A nanobody on the helical face of a RelE/ParE toxin

The surface this nanobody covers is mostly helical, with acidic side chains lying beside a stretch of hydrophobic ones. It belongs to a RelE/ParE family toxin from a type II toxin-antitoxin system of Desulfovibrionaceae. All structures and outcomes here are computed rather than measured, so read every effect on binding as a prediction.

Target sequence: MSSVIEWSLPALDDLAEIAMWLRQEDAGLAEGMVRRIFASAELLSPYPLAGRVGRVAGTRELVVRRSPYLLVYLVEEARVVVVRVLHERKDWPGPDNSDAP

Starting nanobody: EVQLLESGGGEVQPGGSLRLSCAASGFTISKTWMSWYRQAPGKQREWVSTITTSGSANYAESVKGRFTISRDNAKNTLYLQMSSLRAEDTAVYYCAKPKKITPEMILGLGADFYWGQGTLVTVKP

Computed backbone of the complex, before any changes:
């Protein structure tokens, strides 16, 4: 049984910002990284529990291999919702939990 | 019904400035990505700029530093402030709203948009 992968608007905004930043260096680098992040998210369809228990209650986190990024996601009955795409060194959620899911 | 209505195009001297507007109705512009595209005669429509729901902006290399995308949420209006205009900027400029925001859009793939009618910008010699 495979879960449907959905992306929240905040996660899509995160991914767009990653692509924007990488395109300043090399459009091929941006494309490669975005595709790697997609492939990591797709692994959650058959294996929704592949990530570790997240730092925010109710979330899980999957490290995107060979990258500095991780996915924050929720597991629901028939779907996985990616809620953020974060750089591994980012302080998230913010100091007052203002940007938590 | 989604409607996008561009205005502000016209003729301008090289080095000049114009501000394009796109009045949106049928949706809230702050709750979606919004983009500007342009199409020069005989060329394919090309991406110019996108603003995300968080307000972050990205630009094609050819316009970076000269164009600024912004929005006024109270007026539900998208803007493109153009400066240091060049002959190469002559085109019909289109406001665009994605029908659905998908990860593939980030790579420019599979994008499907509502389009405005366009507004012509002509940079004269």

Numbering runs sequentially along each chain, without an antibody scheme. At the start, the binder's Trp33 in CDR1 and Thr53, Ser54 and Ser56 in CDR2 form hydrogen bonds with the target's acidic pair, Asp13 and Glu17. In CDR3, Ile101, Pro103, Ile106 and Leu107 cover the hydrophobic stretch. Each variant is built on the current lead, initially this design, and compared with it.

1. Does the binder gain or lose affinity with lysine in place of Thr53? Prediction: it loses a great deal. Threonine hydrogen-bonds to the target's Asp13. Lysine might seem a natural partner for that acid, but the variant has no reliable pose to explain the loss.

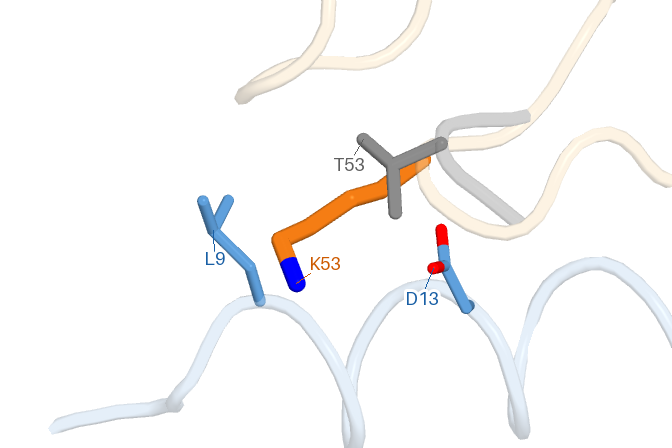
Lysine in place of Thr53 near the target's Leu9 and Asp13, with the old side chain gray, the new one orange and target residues blue. In every panel, a dashed line is a polar contact in that particular model; the text follows the consensus of the predictions, so the two can differ.

2. Does aspartate in place of Ser54 weaken or strengthen binding? Prediction: it weakens it. Serine hydrogen-bonds to the target's Glu17 and, through its backbone, Asp13. The new pose is uncertain, but repulsion from these acids is a plausible cause.

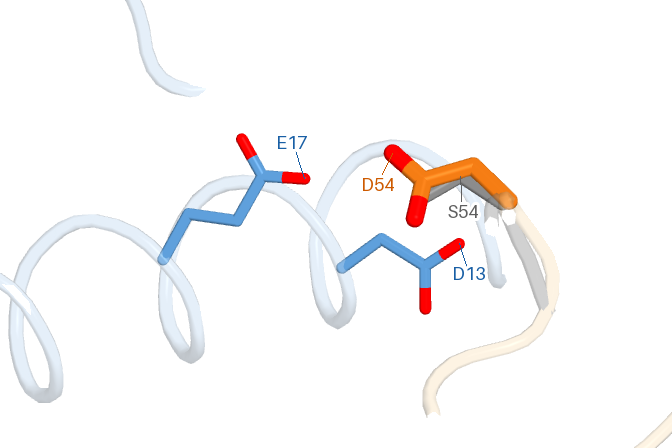
Aspartate in place of Ser54, laid onto the earlier pose, with the target's Asp13 and Glu17.

3. Is isoleucine in place of Pro103 good or bad news for binding? Prediction: neither. The position trades the target's Trp7 and Leu12 for Val34 and Arg35, keeping Phe38. Nearby, the binder's Ile101 and Ile106 lose the target's Leu9 and Ala16 respectively, so gains and losses may cancel. Proline stays.

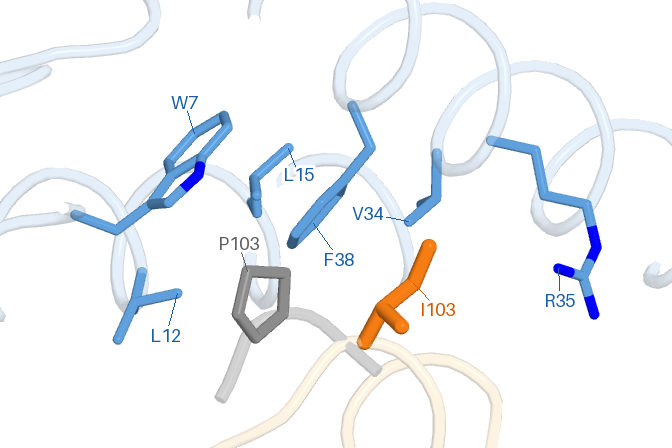
Isoleucine in place of Pro103, with target residues including Trp7, Leu12, Val34 and Phe38.

4. Does affinity rise or fall with tyrosine in place of Thr53 and leucine in place of Ile101? Prediction: it falls. Threonine bonds to the target's Asp13, and isoleucine rests against its Leu9 and Leu12. The variant cannot be placed reliably, and neither replacement can be singled out.

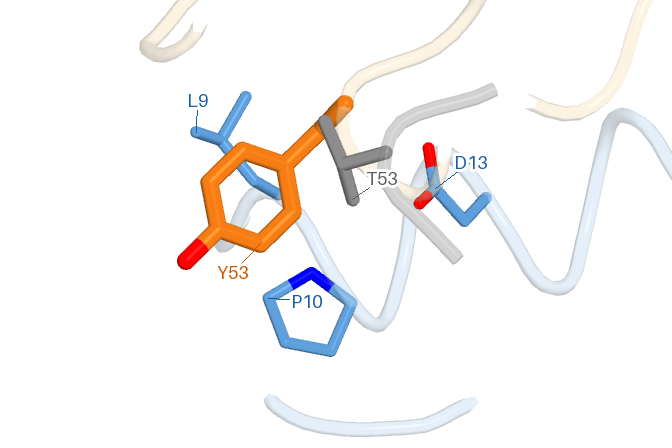
Tyrosine in place of Thr53, with the target's Leu9, Pro10 and Asp13.

5. Does valine in place of Ile101 weaken or strengthen binding? Prediction: it strengthens it, and this variant becomes the current lead. Both side chains meet the target's Leu9 and Leu12, so the contacts alone offer no explanation. The smaller valine may simply fit more comfortably.

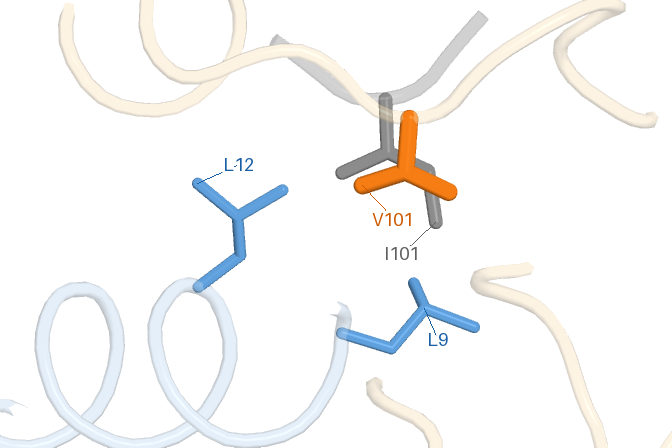
Valine in place of Ile101, with the target's Leu9 and Leu12.

6. Is tyrosine in place of Thr52 good or bad news for binding? Prediction: good news, and it joins Val101 in the current lead. This CDR2 threonine only grazes the target's Asp13 and Ala16, whereas tyrosine lies against Ala16 and Met20. Its ring probably covers nonpolar surface beyond threonine's reach.

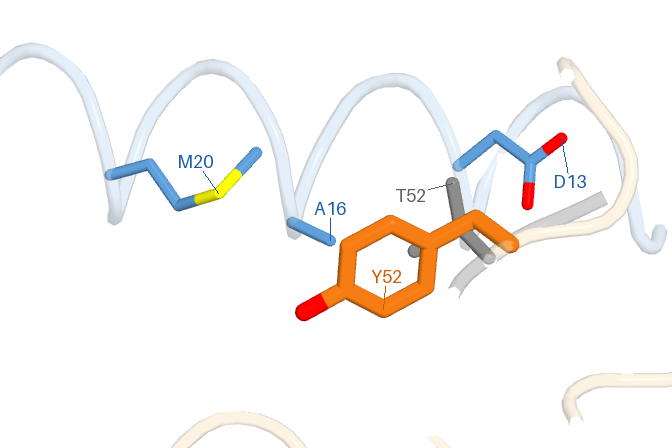
Tyrosine in place of Thr52, with the target's Asp13, Ala16 and Met20.

7. Is affinity gained or lost with leucine in place of Thr53 and phenylalanine in place of Glu104? Prediction: it is lost. Leucine still meets the target's Leu9 and keeps the backbone bond to Asp13, but that acid loses threonine's side-chain hydrogen bond and its packing with the binder's Ser54. In CDR3, position 104 only brushes the target's Phe38 either way. The contacts point toward position 53 without isolating it.

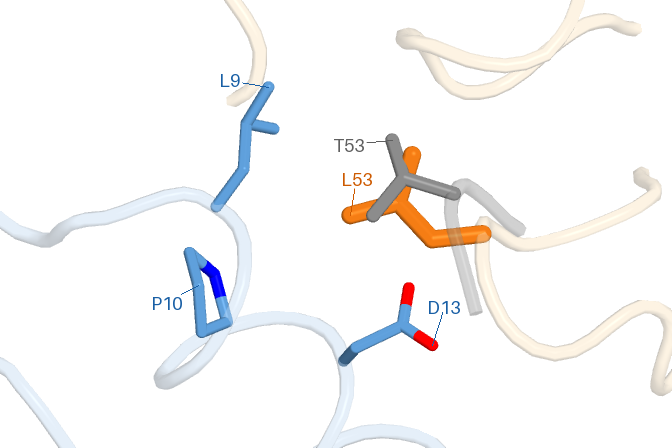
Leucine in place of Thr53, with the target's Leu9, Pro10 and Asp13.

8. Do phenylalanine in place of Lys31 and valine in place of Trp33, both in CDR1, weaken or strengthen binding? Prediction: they weaken it sharply. Phenylalanine settles against the target's Leu9, which lysine hardly reaches. Valine, however, keeps neither tryptophan's packing against the target's Leu12 and Ala16 nor its bond to Asp13, and the pose shifts. Losing the large ring is the likelier cause.

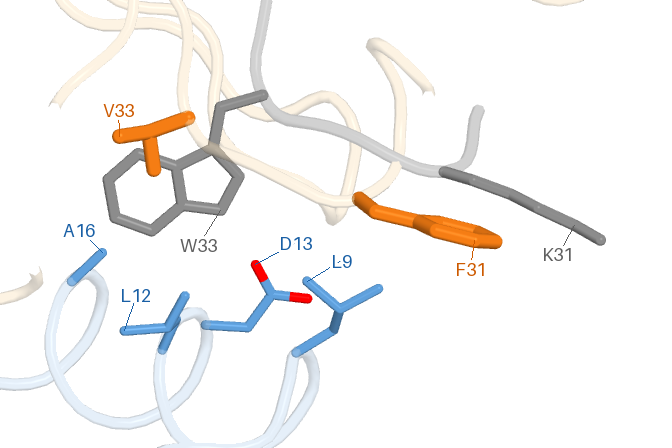
Valine in place of Trp33 and phenylalanine in place of Lys31, with the target's Leu9, Leu12, Asp13 and Ala16.

9. Are tyrosine in place of Trp33 and arginine in place of Tyr52 good or bad news for binding? Prediction: very bad news. The new tyrosine touches the target's Leu12 and bonds to its backbone, while arginine forms a salt bridge with the target's Asp13. Yet the pair no longer covers the target's Ala16 and Met20, suggesting that these polar links cannot replace the original rings' packing.

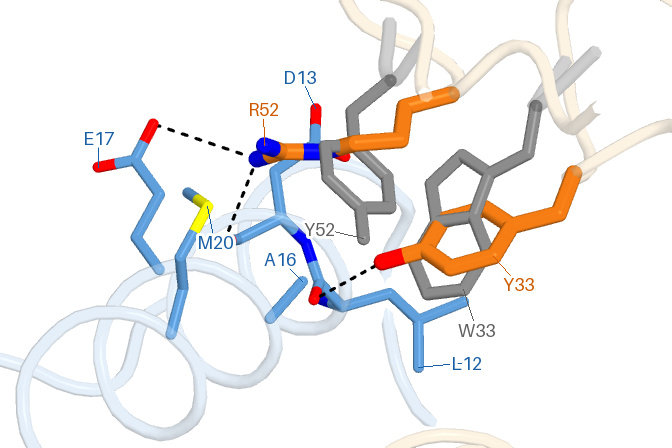
Tyrosine in place of Trp33 and arginine in place of Tyr52, with target residues including Leu12, Asp13, Ala16 and Met20.

10. Does the binder gain or lose affinity with leucine in place of Asn58? Prediction: it loses affinity. Both CDR2 side chains rest on the target's Met20. Leucine would seem to suit methionine, and the contacts leave the loss unexplained.

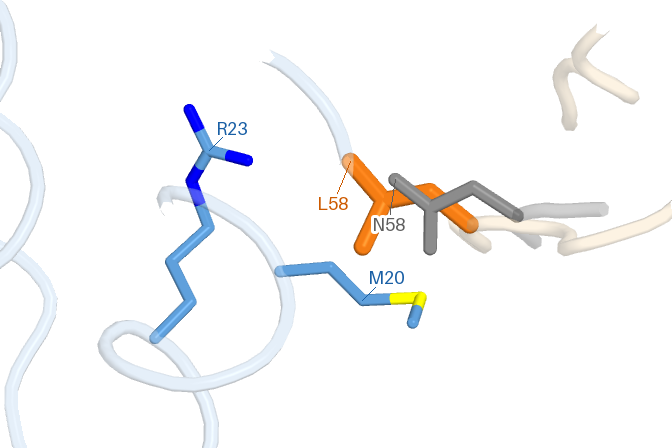
Leucine in place of Asn58, with the target's Met20 and Arg23.

11. Does serine in place of Ala57 weaken or strengthen binding? Prediction: it holds steady, and alanine stays. This CDR2 position only skims the target's Met20 in either form, so the added hydroxyl probably has little to engage.

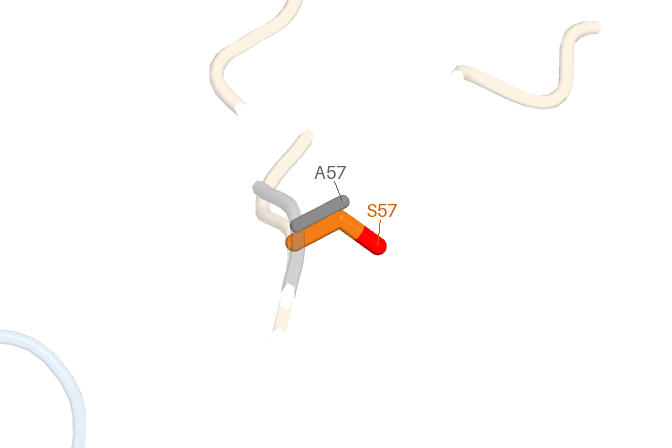
Serine in place of Ala57, with no target residue close enough to draw.

12. Is tryptophan in place of Val101 good or bad news for binding? Prediction: bad news. Tryptophan keeps the target's Leu12 but loses Leu9, and the binder's Pro103 leaves the target's Trp7 and Leu12 for Arg35. The bulky ring seems to displace CDR3, at a cost that a new salt bridge from the binder's Glu104 to that arginine does not repay.

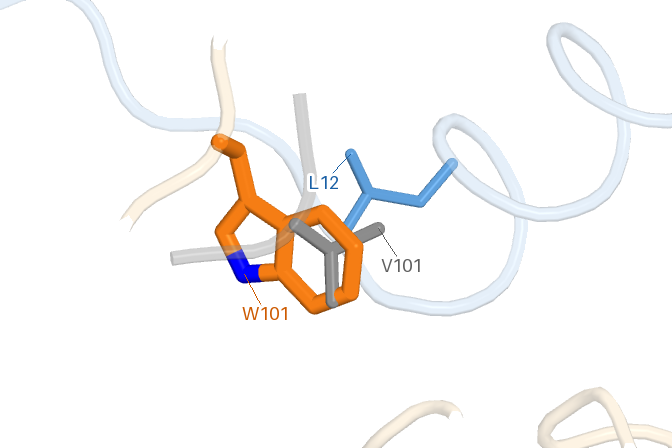
Tryptophan in place of Val101 beside the target's Leu12, with the old binder laid onto the new pose.

13. Does affinity rise or fall with valine in place of Leu107? Prediction: it falls. Leucine spans the target's Glu31, Val34, Arg35 and Phe38, while valine reaches only Val34. The shorter side chain apparently leaves too much of this helix uncovered.

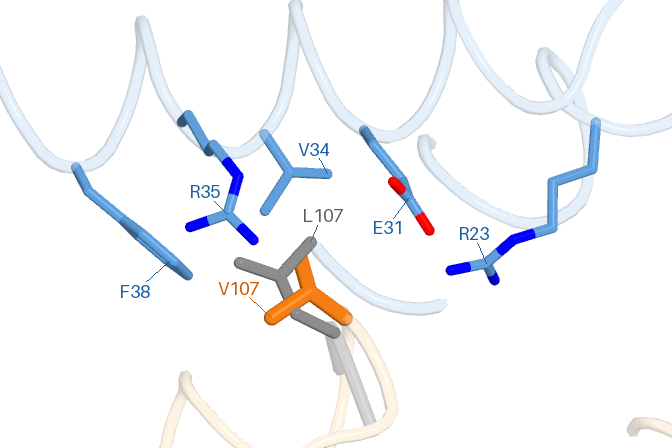
Valine in place of Leu107, with the target's Arg23, Glu31, Val34, Arg35 and Phe38.

14. Do arginine in place of Ser54 and tryptophan in place of Pro103 weaken or strengthen binding? Prediction: they strengthen it, and both enter the current lead. Arginine keeps serine's contacts with the target's Asp13 and adds salt bridges to Asp14 and Glu17, though it approaches the like-charged Arg84. Tryptophan exchanges the target's Trp7 and Leu12 for Val34 and retains Phe38, while the binder's Ile106 and Leu107 lose Val34 and Phe38 respectively. This variant alone cannot divide the credit.

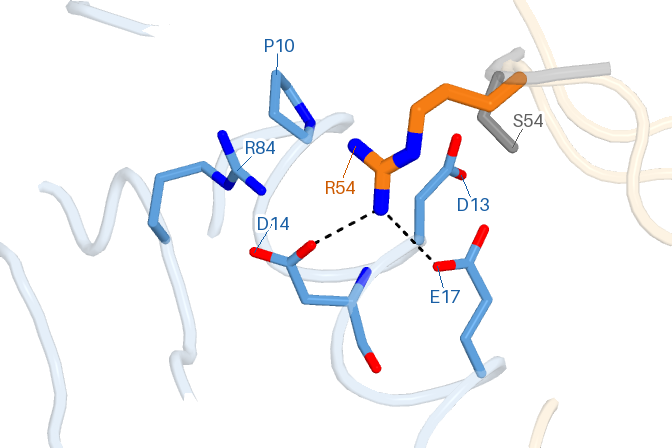
Arginine in place of Ser54, with the target's Pro10, Asp13, Asp14, Glu17 and Arg84.

15. Is aspartate in place of Arg54 good or bad news for binding? Prediction: bad news. The salt bridges vanish, a negative charge sits beside the target's Asp13 and Glu17, and the binder's Ser56 loses its bond to that glutamate. As in variant 2, repulsion is the likely reason.

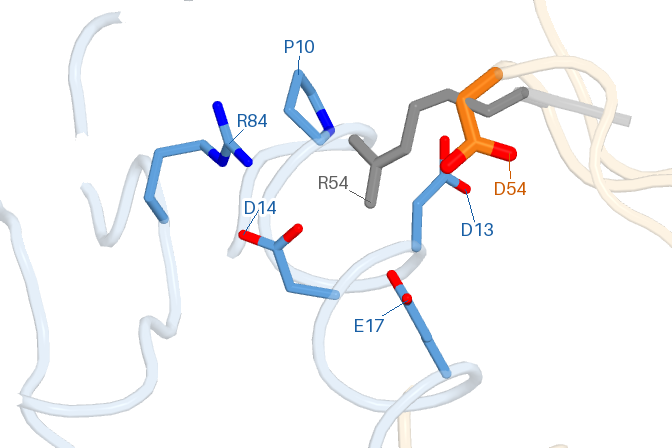
Aspartate in place of Arg54, with target residues including Asp13, Asp14 and Glu17.

16. Is affinity gained or lost with aspartate in place of Asn58 and tryptophan in place of Val101? Prediction: it is lost. Aspartate keeps the target's Met20 and adds a salt bridge to Arg23. Tryptophan holds the target's Leu9 but loses Leu12, and the binder's Arg54 loses its backbone bond to the target's Asp13. Variant 12 casts suspicion on tryptophan, but aspartate's own effect is unknown.

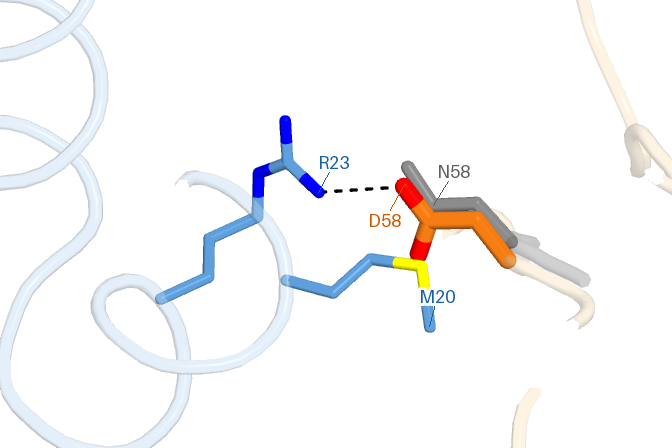
Aspartate in place of Asn58, with the target's Met20 and Arg23.

17. Does serine in place of Arg54 weaken or strengthen binding? Prediction: neither, so arginine stays. Serine keeps the contacts with the target's Asp13 and offers Glu17 a hydrogen bond. The salt bridges thus appear dispensable, which points to the binder's Trp103 as the main source of the gain in variant 14.

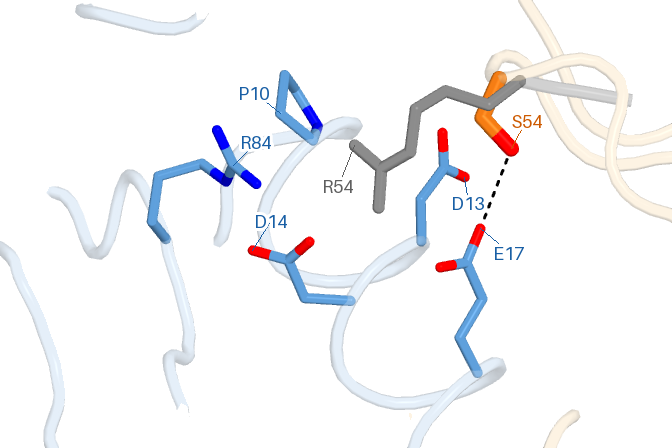
Serine in place of Arg54, with target residues including Asp13, Asp14 and Glu17.

18. Are tyrosine in place of Ala57 and methionine in place of Thr102 good or bad news for binding? Prediction: neither, and the current lead stands. Tyrosine leans on the target's Met20 and bonds through its backbone to Arg23, while methionine, in CDR3, gives up threonine's faint touch on the target's Leu12. The binder's Tyr52 loses that same Met20, and its Arg54 and Ser56 lose hydrogen bonds, possibly offsetting the gains.

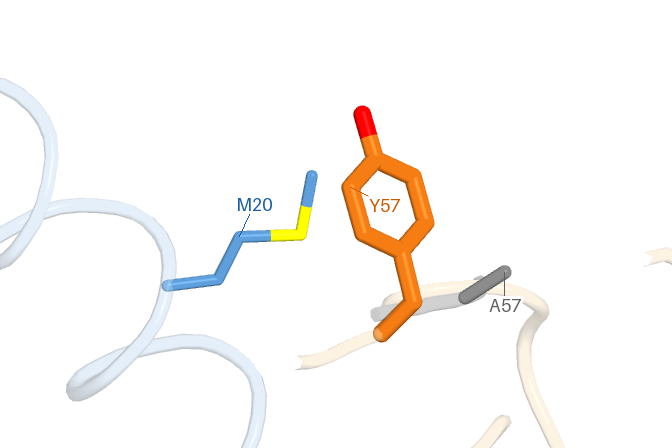
Tyrosine in place of Ala57, with the target's Met20.

19. Does affinity rise or fall with tyrosines in place of Thr53 and Asn58? Prediction: it is conserved, and neither replacement is kept. Tyr53 retains the backbone bond to the target's Asp13 and adds Leu9 and Pro10, while Tyr58 covers the target's Glu17 as well as Met20. Perhaps balancing this, the binder's Tyr52 loses that methionine, and its Arg54 loses packing against the target's Asp13 and the salt bridge to Glu17.

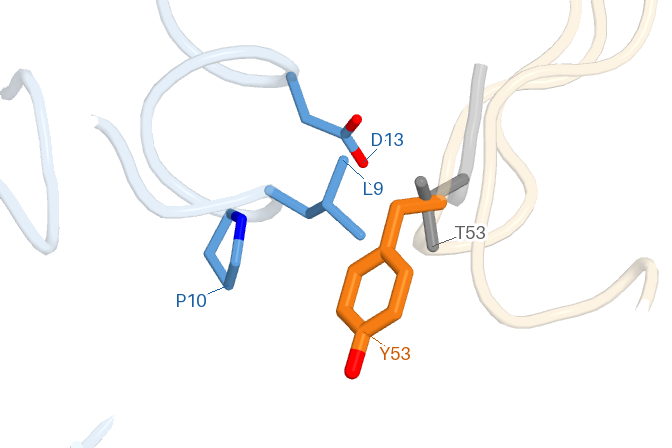
Tyrosine in place of Thr53, with the target's Leu9, Pro10 and Asp13.

The best design overall is variant 14, carrying Tyr52, Arg54, Val101 and Trp103. It is predicted to bind far better than the start, and its interface is modeled with confidence.

Final nanobody: EVQLLESGGGEVQPGGSLRLSCAASGFTISKTWMSWYRQAPGKQREWVSTIYTRGSANYAESVKGRFTISRDNAKNTLYLQMSSLRAEDTAVYYCAKPKKVTWEMILGLGADFYWGQGTLVTVKP

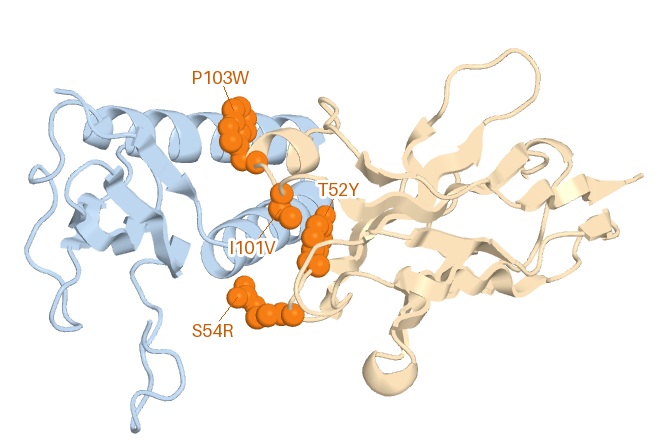
The whole final complex, with the target pale blue, the binder pale orange and side chains that differ from the start as orange spheres.

What does this target want from a binder? The predictions favor aromatic cover over its Leu12, Ala16 and Met20, supplied by the binder's Trp33 and Tyr52. In CDR3 they favor hydrophobic side chains sized to each site: compact valine at 101, broad tryptophan at 103 against the target's Val34 and Phe38, and leucine's reach at 107.

Facing the target's Asp13 and Glu17, they favor hydrogen-bonding partners in CDR2, with serine or arginine about equally good at 54. Threonine at 53 and asparagine at 58 are the safest choices, though paired tyrosines are tolerated in the final design, and position 57 appears permissive. The predictions argue against lysine at 53, aspartate at 54, leucine at 58, tryptophan at 101, valine at 107, and giving up aromatic packing for a salt bridge.